Engineer: The target is an SHSP domain-containing protein from Acidobacteriota.

Target sequence: MRTRIQAVVLPSEVGDFADEVHQVFLELGRTLGAEGLTAECSPAIDIYETDDAIEVVVDLPGVDRGAVRVIIKGDDVLVAGEKTARKARGESSFHLVERGYGRFARAVRLARPCDSHGARATLVDGELRVRLPKIADRRGRGVQIPIDAPPSSSHAH

Starting minibinder: SIKVEIYKIPSKDPNKRKYEIIINGKEFIVESAEPVIVFKEEENGLKIIIDKDNFATISSKKGDVTL

Modelled complex:
């Protein structure tokens, strides 16, 4: 009397996001749609660099804005969520299923440091666009570094 | 690759959930009252998290995992 439970294998790219992915999946709950809760629901991603930003574009057709989360940690961006099959009202049955359904998690490493606080995302026409402003380069500005005081620093004068 | 199978099995304690985890043929038994169960397996660098609805999330530091 044992029952095999459903599982998803996180792609190696999510790395240290495993806990965050878990929390996203707990928050979204479980779907009753297609049983394709596999790595095959793996949205395609483009990454663009412009003069002032990095943009991450993710194909999420048919995904509601409330069913996806974007999490930034250091130089890494996680996109995780759930794509459910949309069925016509009433009873229906699939005759062919080629679209990827189920939970997804993708993580990408940004090529340069970005301002995660200033990051914005939109989901329009099935494209999730995450714009991350680049951090201003301070190499063109001199930086004076401190010279440390001896360990016995004095407080009195 | 690393083959992982997870089964829910009966627990004698009605307040606990019990699972059989099979990793490359090696059996592990986990029993817990916690709503979220975390199982770590060092040989293959596995982390397996089972939620309150019996859905597992699996990651590995060492290789590809198959179900």
């Amino acid at each position: 009397m044992r029952t095999r439970i459903q599982a998803v294998v996180l792609p190696s790219e999510v790395g240290d996001f495993a806990d965050e992915v878990h929390q996203v999946f707990l928050e979204l709950g479980r779907t009753l749609g297609a049983e394709g809760l596999t790595a095959e629901c793996s949205p395609a991603i483009d990454i663009y660099e412009t003069d002032d930003a990095i943009e991450v574009v993710v194909d999420l057709p048919g995904v509601d804005r409330g069913a996806v989360r974007v999490i930034i940690k250091g130089d890494d961006v996680l996109v995780a969520g759930e794509k459910t099959a949309r069925k016509a009202r009433g009873e229906s049955s699939f005759h062919l299923v080629e679209r990827g359904y189920g939970r997804f998690a993708r993580a990408v490493r940004l090529a340069r440091p970005c301002d995660s606080h200033g990051a914005r995302a939109t989901l329009v026409d099935g494209e999730l666009r995450v714009r991350l402003p680049k951090i201003a380069d301070r190499r063109g500005r001199g930086v004076q570094i401190p010279i440390d005081a001896p360990p016995s620093s004095s407080h009195a004068h | 690759s690393i083959k992982v199978e997870i089964y829910k099995i009966p627990s004698k304690d009605p307040n606990k959930r019990k699972y059989e985890i099979i990793i490359n043929g090696k059996e592990f038994i986990v029993e817990s009252a916690e709503p979220v169960i975390v199982f770590k397996e060092e040989e293959n660098g596995l982390k397996i998290i089972i939620d309150k609805d019996n859905f597992a999330t699996i990651s590995s530091k060492k290789g590809d995992v198959t179900l």

All structures here are computed, and every effect on binding comes from a calculated interface score rather than a measurement.

What does F55Y do to the binder?

Analyst: It leaves predicted binding about the same. The binder's Phe55, on strand 6, lies against target Gln6, Ala7, Val8 and Arg103. Tyrosine adds a hydrogen bond to Gln6 but gives up Ala7 and Val8, perhaps an even trade. Phenylalanine stays.

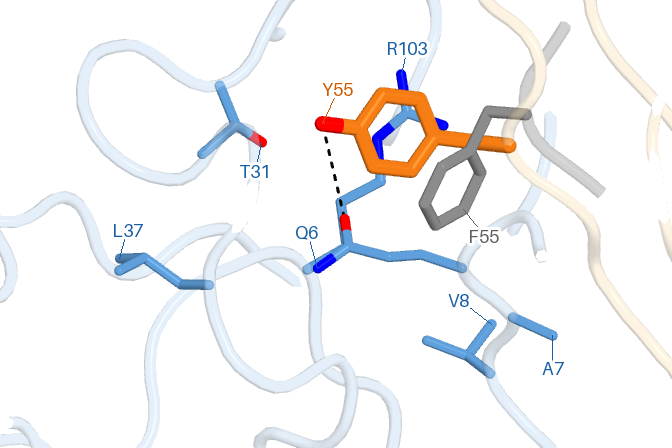
F55Y, with the old side chain gray, the new one orange, and target residues including Gln6, Ala7, Val8 and Arg103 blue. In every panel, a dashed line is a polar contact in that particular model; the description keeps to bonds found in a majority of the models.

Engineer: And I49F, on strand 5?

Analyst: The score hardly moves. Isoleucine touches His22 on the target's helix, and the larger ring also reaches Ala18 and Asp19 there. Meanwhile, binder Ile50 loses contact with target Ile5. The starting design remains the baseline.

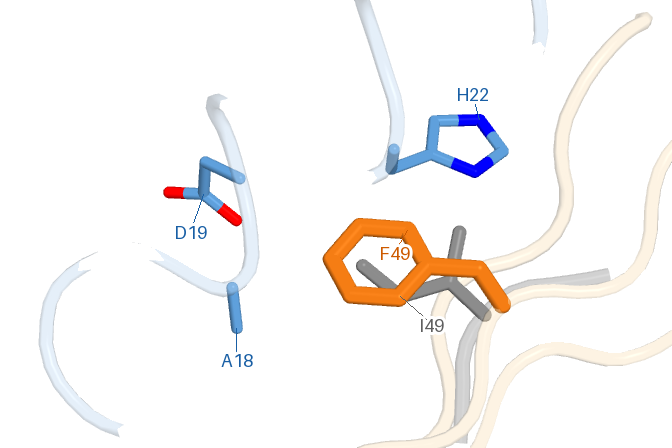
I49F beside target Ala18, Asp19 and His22.

Engineer: How does F55N fare?

Analyst: It ties with the baseline by the score and is not kept. Asparagine loses the ring's packing and only grazes target His22, while binder Ala56 loses a backbone hydrogen bond to target Gln6. New contacts from binder Lys8 and Ile58 to target Ile5 and Ala7, respectively, may compensate.

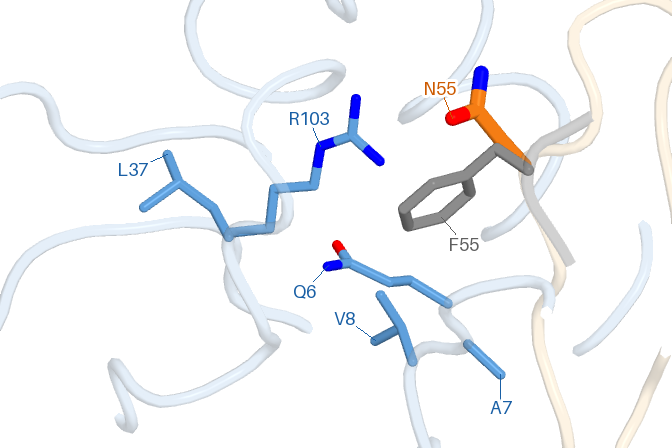
F55N with target Gln6, Ala7, Val8 and Arg103.

Engineer: What about V65I, in the binder's tail?

Analyst: That change is predicted to stabilize the complex. Both side chains rest on target Val9. The extra carbon may improve the hydrophobic fit, though no new partner appears to explain the gain. Ile65 joins the baseline.

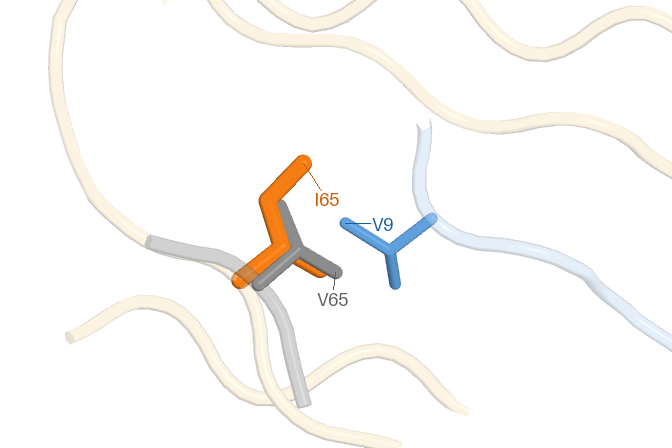
V65I next to target Val9.

Engineer: What happens with the charge reversal K61E?

Analyst: Predicted binding is essentially unchanged. The binder's loop lysine forms a salt bridge with target Asp16, whereas glutamate merely brushes target Ser12. Elsewhere, some contacts lapse and binder Asp53 gains a backbone hydrogen bond with target Arg30. The bridge seems dispensable, but lysine stays.

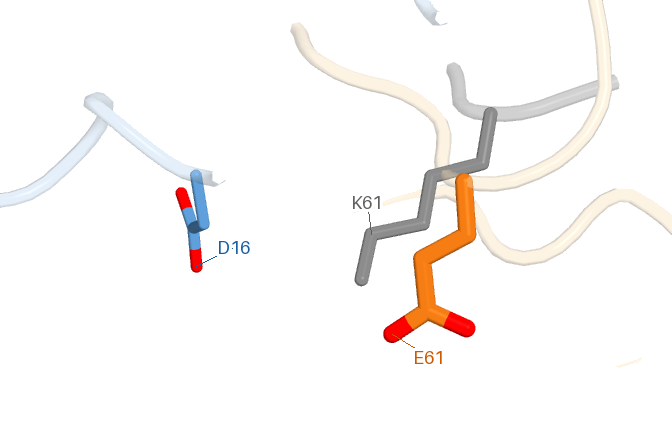
K61E near target Asp16.

Engineer: And I58L, on strand 6?

Analyst: This candidate is predicted to bind worse and is dropped. Leucine preserves the backbone hydrogen bonds to target Val8 and Leu10 but loses isoleucine's contact with target Ala7. Binder Thr57 also loses its hydrogen bond to target His22. Isoleucine branches at the beta carbon, a shape that suits strands and probably fits this pairing better.

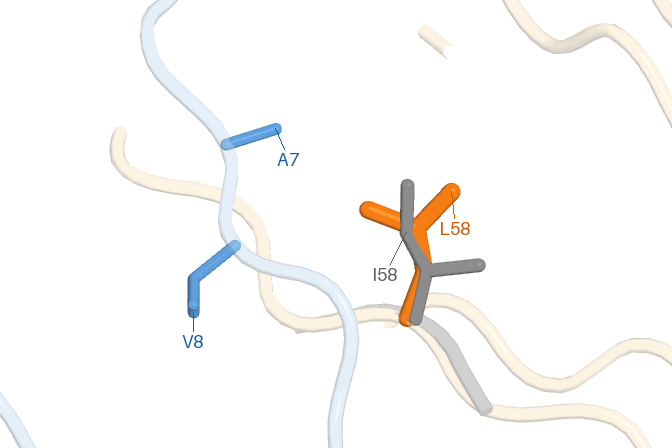
I58L alongside target Ala7 and Val8.

Engineer: What does I6Q do on strand 1?

Analyst: It is far inferior by the score, so binder Ile6 stays. That residue holds target Ile5 through both backbone hydrogen bonding and packing. A polar amide plausibly suits that hydrophobic partner poorly, but the candidate cannot be placed reliably on the target, so its contacts are unknown.

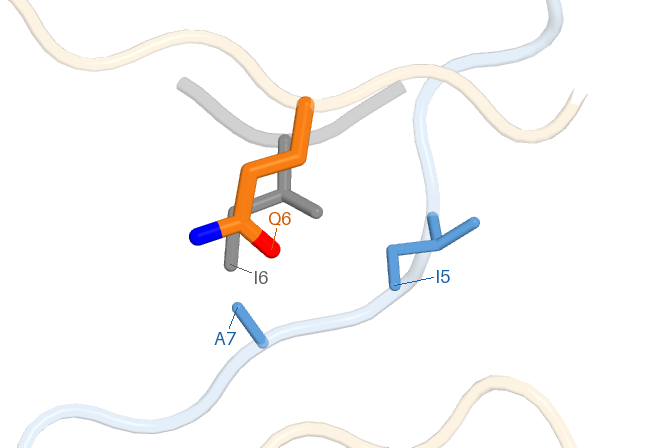
I6Q laid onto the earlier design's pose, with target Ile5 and Ala7.

Engineer: How about N54D?

Analyst: It is predicted to destabilize the complex and is set aside. Binder Asn54, on strand 6, sits against target Ile5, while aspartate scarcely reaches target Ile5 and Gln6. Binder Thr57 also loses its hold on target His22. A charge may be costly so near a hydrophobic side chain.

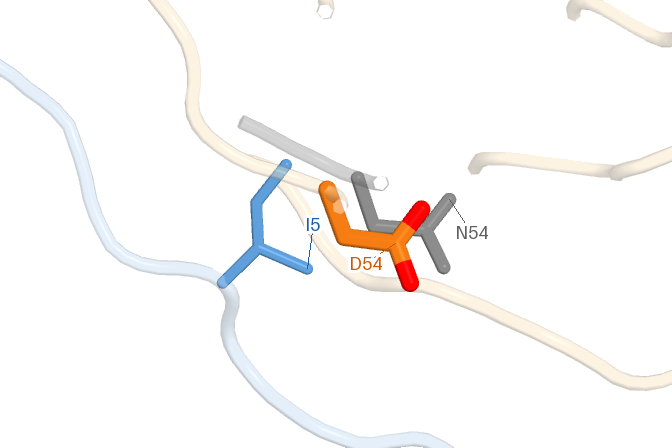
N54D beside target Ile5.

Engineer: What comes of I50M+T57I?

Analyst: The pair is predicted to bind far better, and both changes enter the baseline. Binder Thr57 touches target Leu10 and hydrogen-bonds to target His22. Isoleucine gives up that bond but nestles among target Val8, Leu10, Ala18, Val21, His22 and Phe25, a largely hydrophobic pocket between strand and helix. Binder position 50 only skims target Ile5 with either side chain. Filling the pocket is the likelier cause, although this candidate cannot separate the two changes.

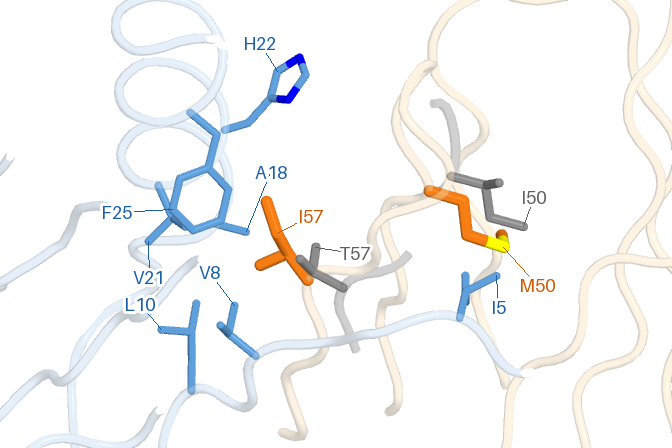
I50M+T57I with target Ile5, Val8, Leu10, Ala18, Val21, His22 and Phe25.

Engineer: And E5R+K8I, both on strand 1?

Analyst: Together they are predicted to destabilize the complex greatly, so neither is kept. Binder Glu5 lies against target Arg4, and arginine puts a like charge there. Binder Ile8 retains lysine's backbone bond to target Thr3 and adds packing with target Thr3 and Ile5. The salt bridge from binder Asp51 to target Arg103 also disappears. Repulsion is plausible, but neither change is isolated.

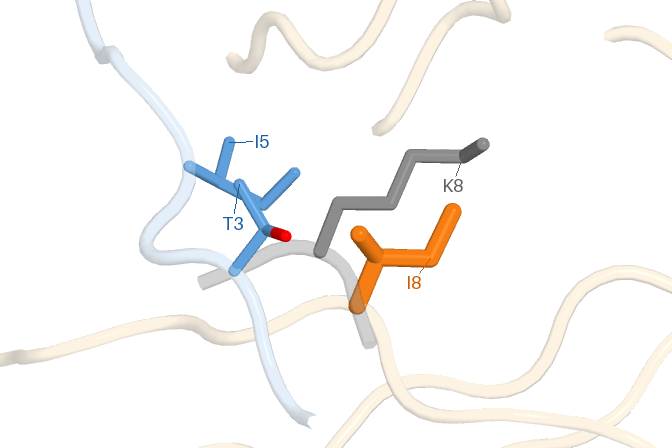
K8I with target Thr3 and Ile5.

Engineer: What if Y7F removes the hydroxyl on that strand?

Analyst: The candidate is level with the baseline by the score. Either ring lies along target Arg2, Thr3 and Arg4, suggesting that the hydroxyl adds little. Tyrosine is retained.

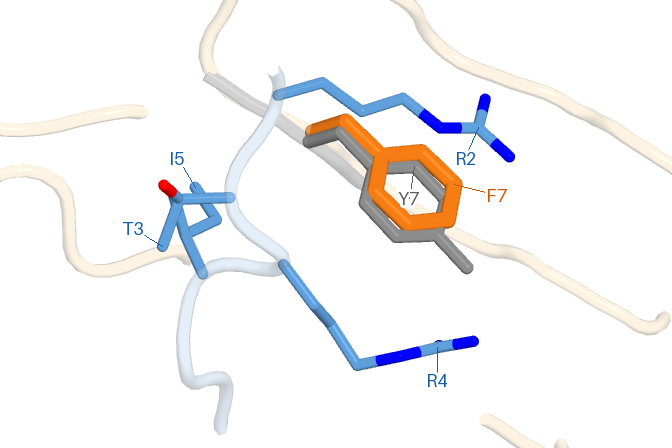
Y7F along target Arg2, Thr3, Arg4 and Ile5.

Engineer: How does G63Q turn out?

Analyst: Predicted stability holds steady, and glycine stays. This binder loop position makes only glancing contact with target Ser12 either way. Neighbouring binder Asp64 gains a hydrogen bond to that serine, with no evident benefit.

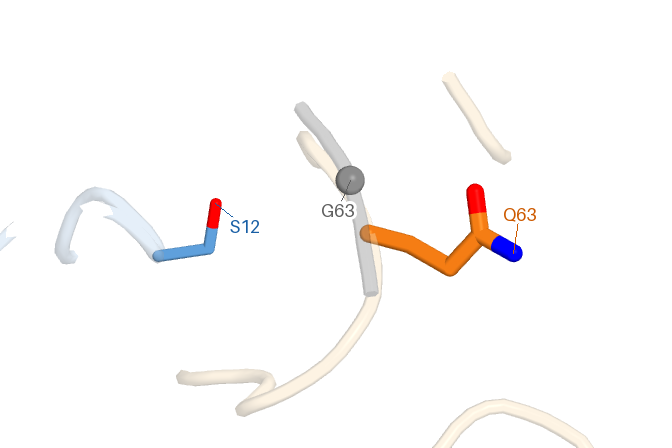
G63Q near target Ser12.

Engineer: What about I58K?

Analyst: It is predicted to bind far worse and is discarded. Binder Ile58 touches target Ala7 while pairing with the target's strand. No dependable arrangement emerges for the lysine candidate. Taken with leucine's result, this suggests the site needs isoleucine's shape as well as its hydrophobicity.

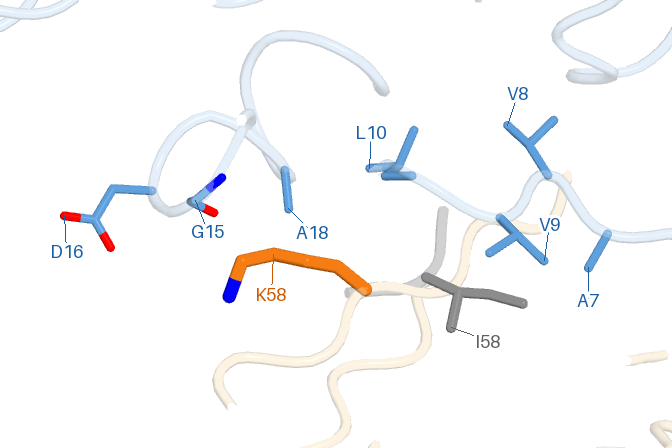
I58K with target residues including Ala7, Val8, Val9 and Leu10.

Engineer: And going back to valine with I65V?

Analyst: That makes no appreciable difference to the score. Contact with target Val9 persists, so the contacts do not explain why isoleucine's earlier advantage is absent in this background. The baseline keeps Ile65.

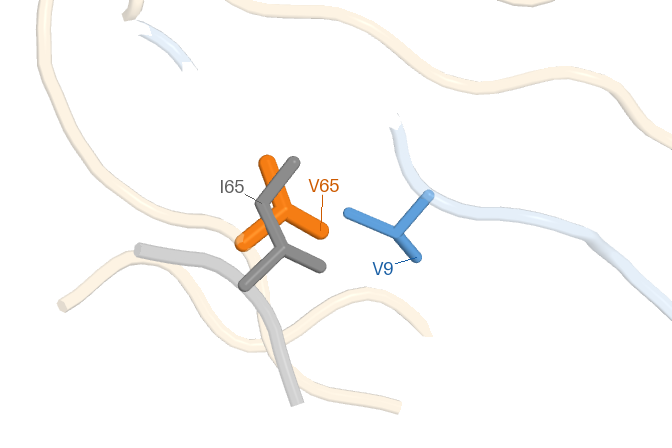
I65V next to target Val9.

Engineer: What does I57L do?

Analyst: By the score it is far inferior, so isoleucine stays. Leucine still meets target Val8, Val21, His22 and Phe25 but loses Leu10 and Ala18. Salt bridges from binder Lys47 to target Asp16 and binder Asp51 to target Arg103 also vanish. Since the two side chains are isomers, the pocket appears sensitive to where the branch falls.

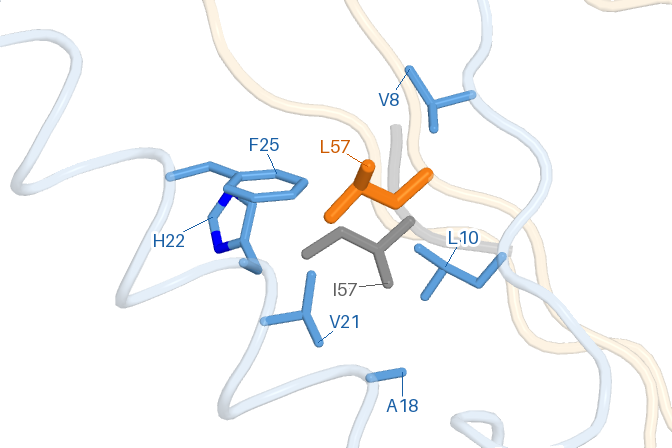
I57L among target Val8, Leu10, Ala18, Val21, His22 and Phe25.

Engineer: How does I6F+A56P compare?

Analyst: It is predicted to destabilize the complex severely and is rejected. Binder Phe6 keeps isoleucine's contacts with target Ile5 and adds target Ala7. Binder Ala56 pairs with the backbone of target Gln6 and Val8; proline, lacking an amide hydrogen, loses the Gln6 bond, though it gains packing with target Ile5. F55N loses that bond harmlessly, so proline's rigidity or the ring's bulk may matter more. Their shares are unresolved.

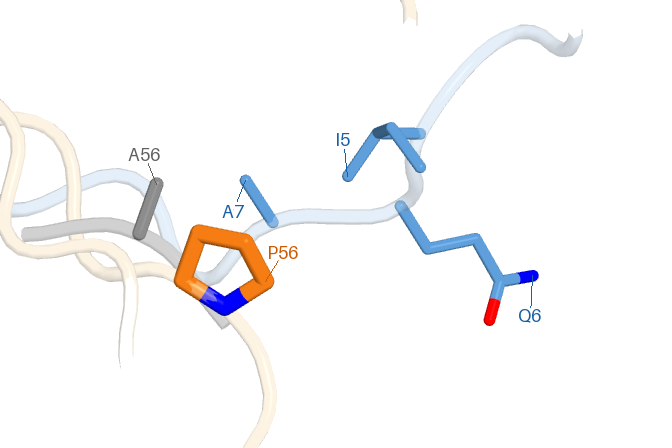
A56P beside target Ile5, Gln6 and Ala7.

Engineer: And K8M+K47L?

Analyst: This candidate is predicted to bind much worse, and both lysines stay. Binder Met8 keeps the backbone bond to target Thr3 and adds contact with target Ile5. On strand 5, binder Lys47 forms a salt bridge with target Asp16 and leans on target Ala18; leucine loses the bridge and hardly reaches the alanine. The binder also shifts on the target. The lost charge pairing may contribute, but the two changes are confounded.

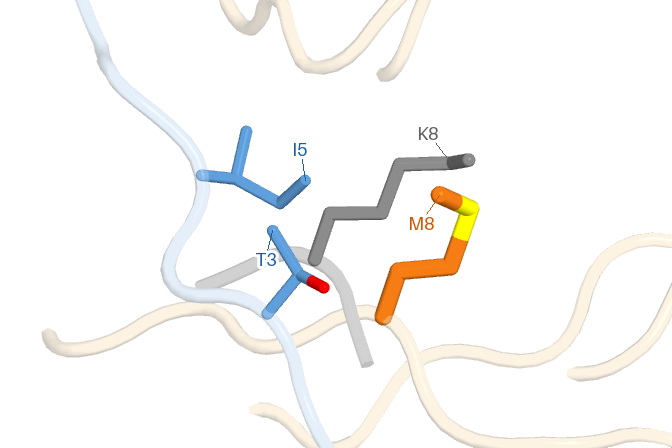
K8M with target Thr3 and Ile5.

Engineer: What happens with Y7Q?

Analyst: It is far inferior to the baseline by the score and is not adopted. Glutamine touches and hydrogen-bonds to target Arg2 but loses tyrosine's packing with target Thr3 and Arg4. Because phenylalanine is tolerated, the broad aromatic surface is probably what counts.

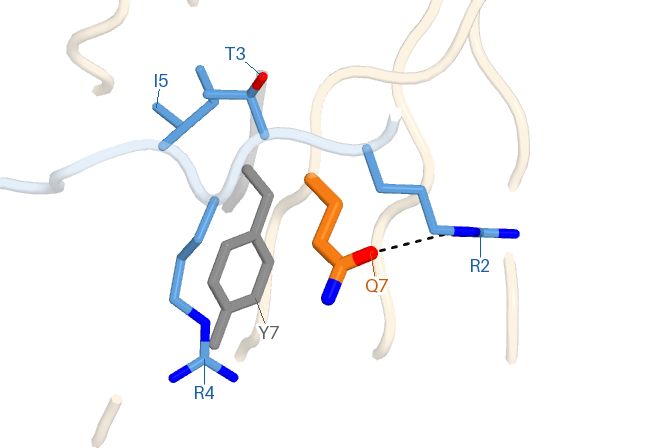
Y7Q along target Arg2, Thr3, Arg4 and Ile5.

Engineer: How about S59Q, on strand 6?

Analyst: This change is predicted to stabilize the complex and is carried forward. Like serine, glutamine touches target Leu10, but it also hydrogen-bonds to the backbone of target Pro11, Gly15 and Phe17. Its length apparently lets the amide reach the loop between the target's strand and helix.

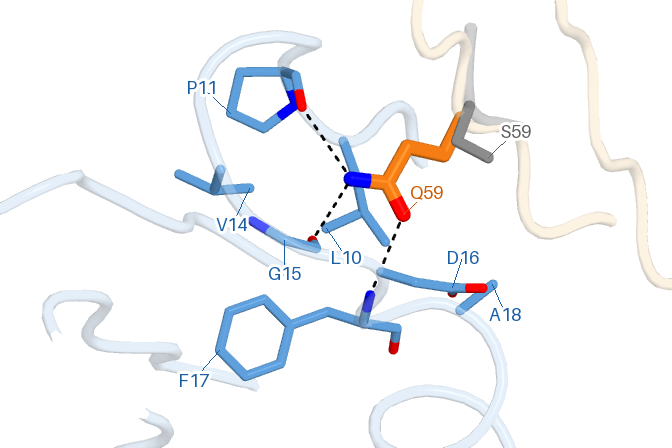
S59Q with target residues including Leu10, Pro11, Gly15 and Phe17.

Engineer: Which design is best overall?

Analyst: The one carrying I50M+T57I+S59Q+V65I. It is predicted to bind far better than the start, with a confidently modelled interface.

Final sequence: SIKVEIYKIPSKDPNKRKYEIIINGKEFIVESAEPVIVFKEEENGLKIIMDKDNFAIIQSKKGDITL

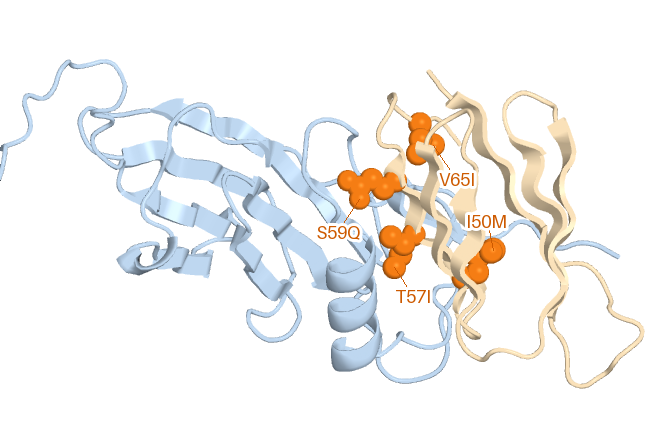
The whole final complex, with the target pale blue, the binder pale orange and side chains that differ from the start as orange spheres.

Engineer: What does this target want from a binder?

Analyst: The predictions favor backbone pairing along the target's N-terminal stretch: binder positions 6 and 8 with target Ile5 and Thr3, and binder positions 56 and 58 with target Gln6, Val8 and Leu10. On the binder, they favor isoleucine at 57 for the pocket between strand and helix, isoleucine at 6 and 58 for packing along the target's chain, an aromatic ring at 7, and glutamine at 59 to reach the target's loop backbone. Binder positions 49, 55, 61 and 63 tolerate the changes tried, and the preference for isoleucine at 65 depends on the background.

They disfavor leucine at binder positions 57 and 58, lysine at 58, aspartate at 54, and glutamine at 6 or 7. Less certainly, since the evidence comes from paired changes, they argue against a positive charge facing target Arg4, proline in the binder's pairing strand, and removing binder Lys47 from beside the target's aspartates.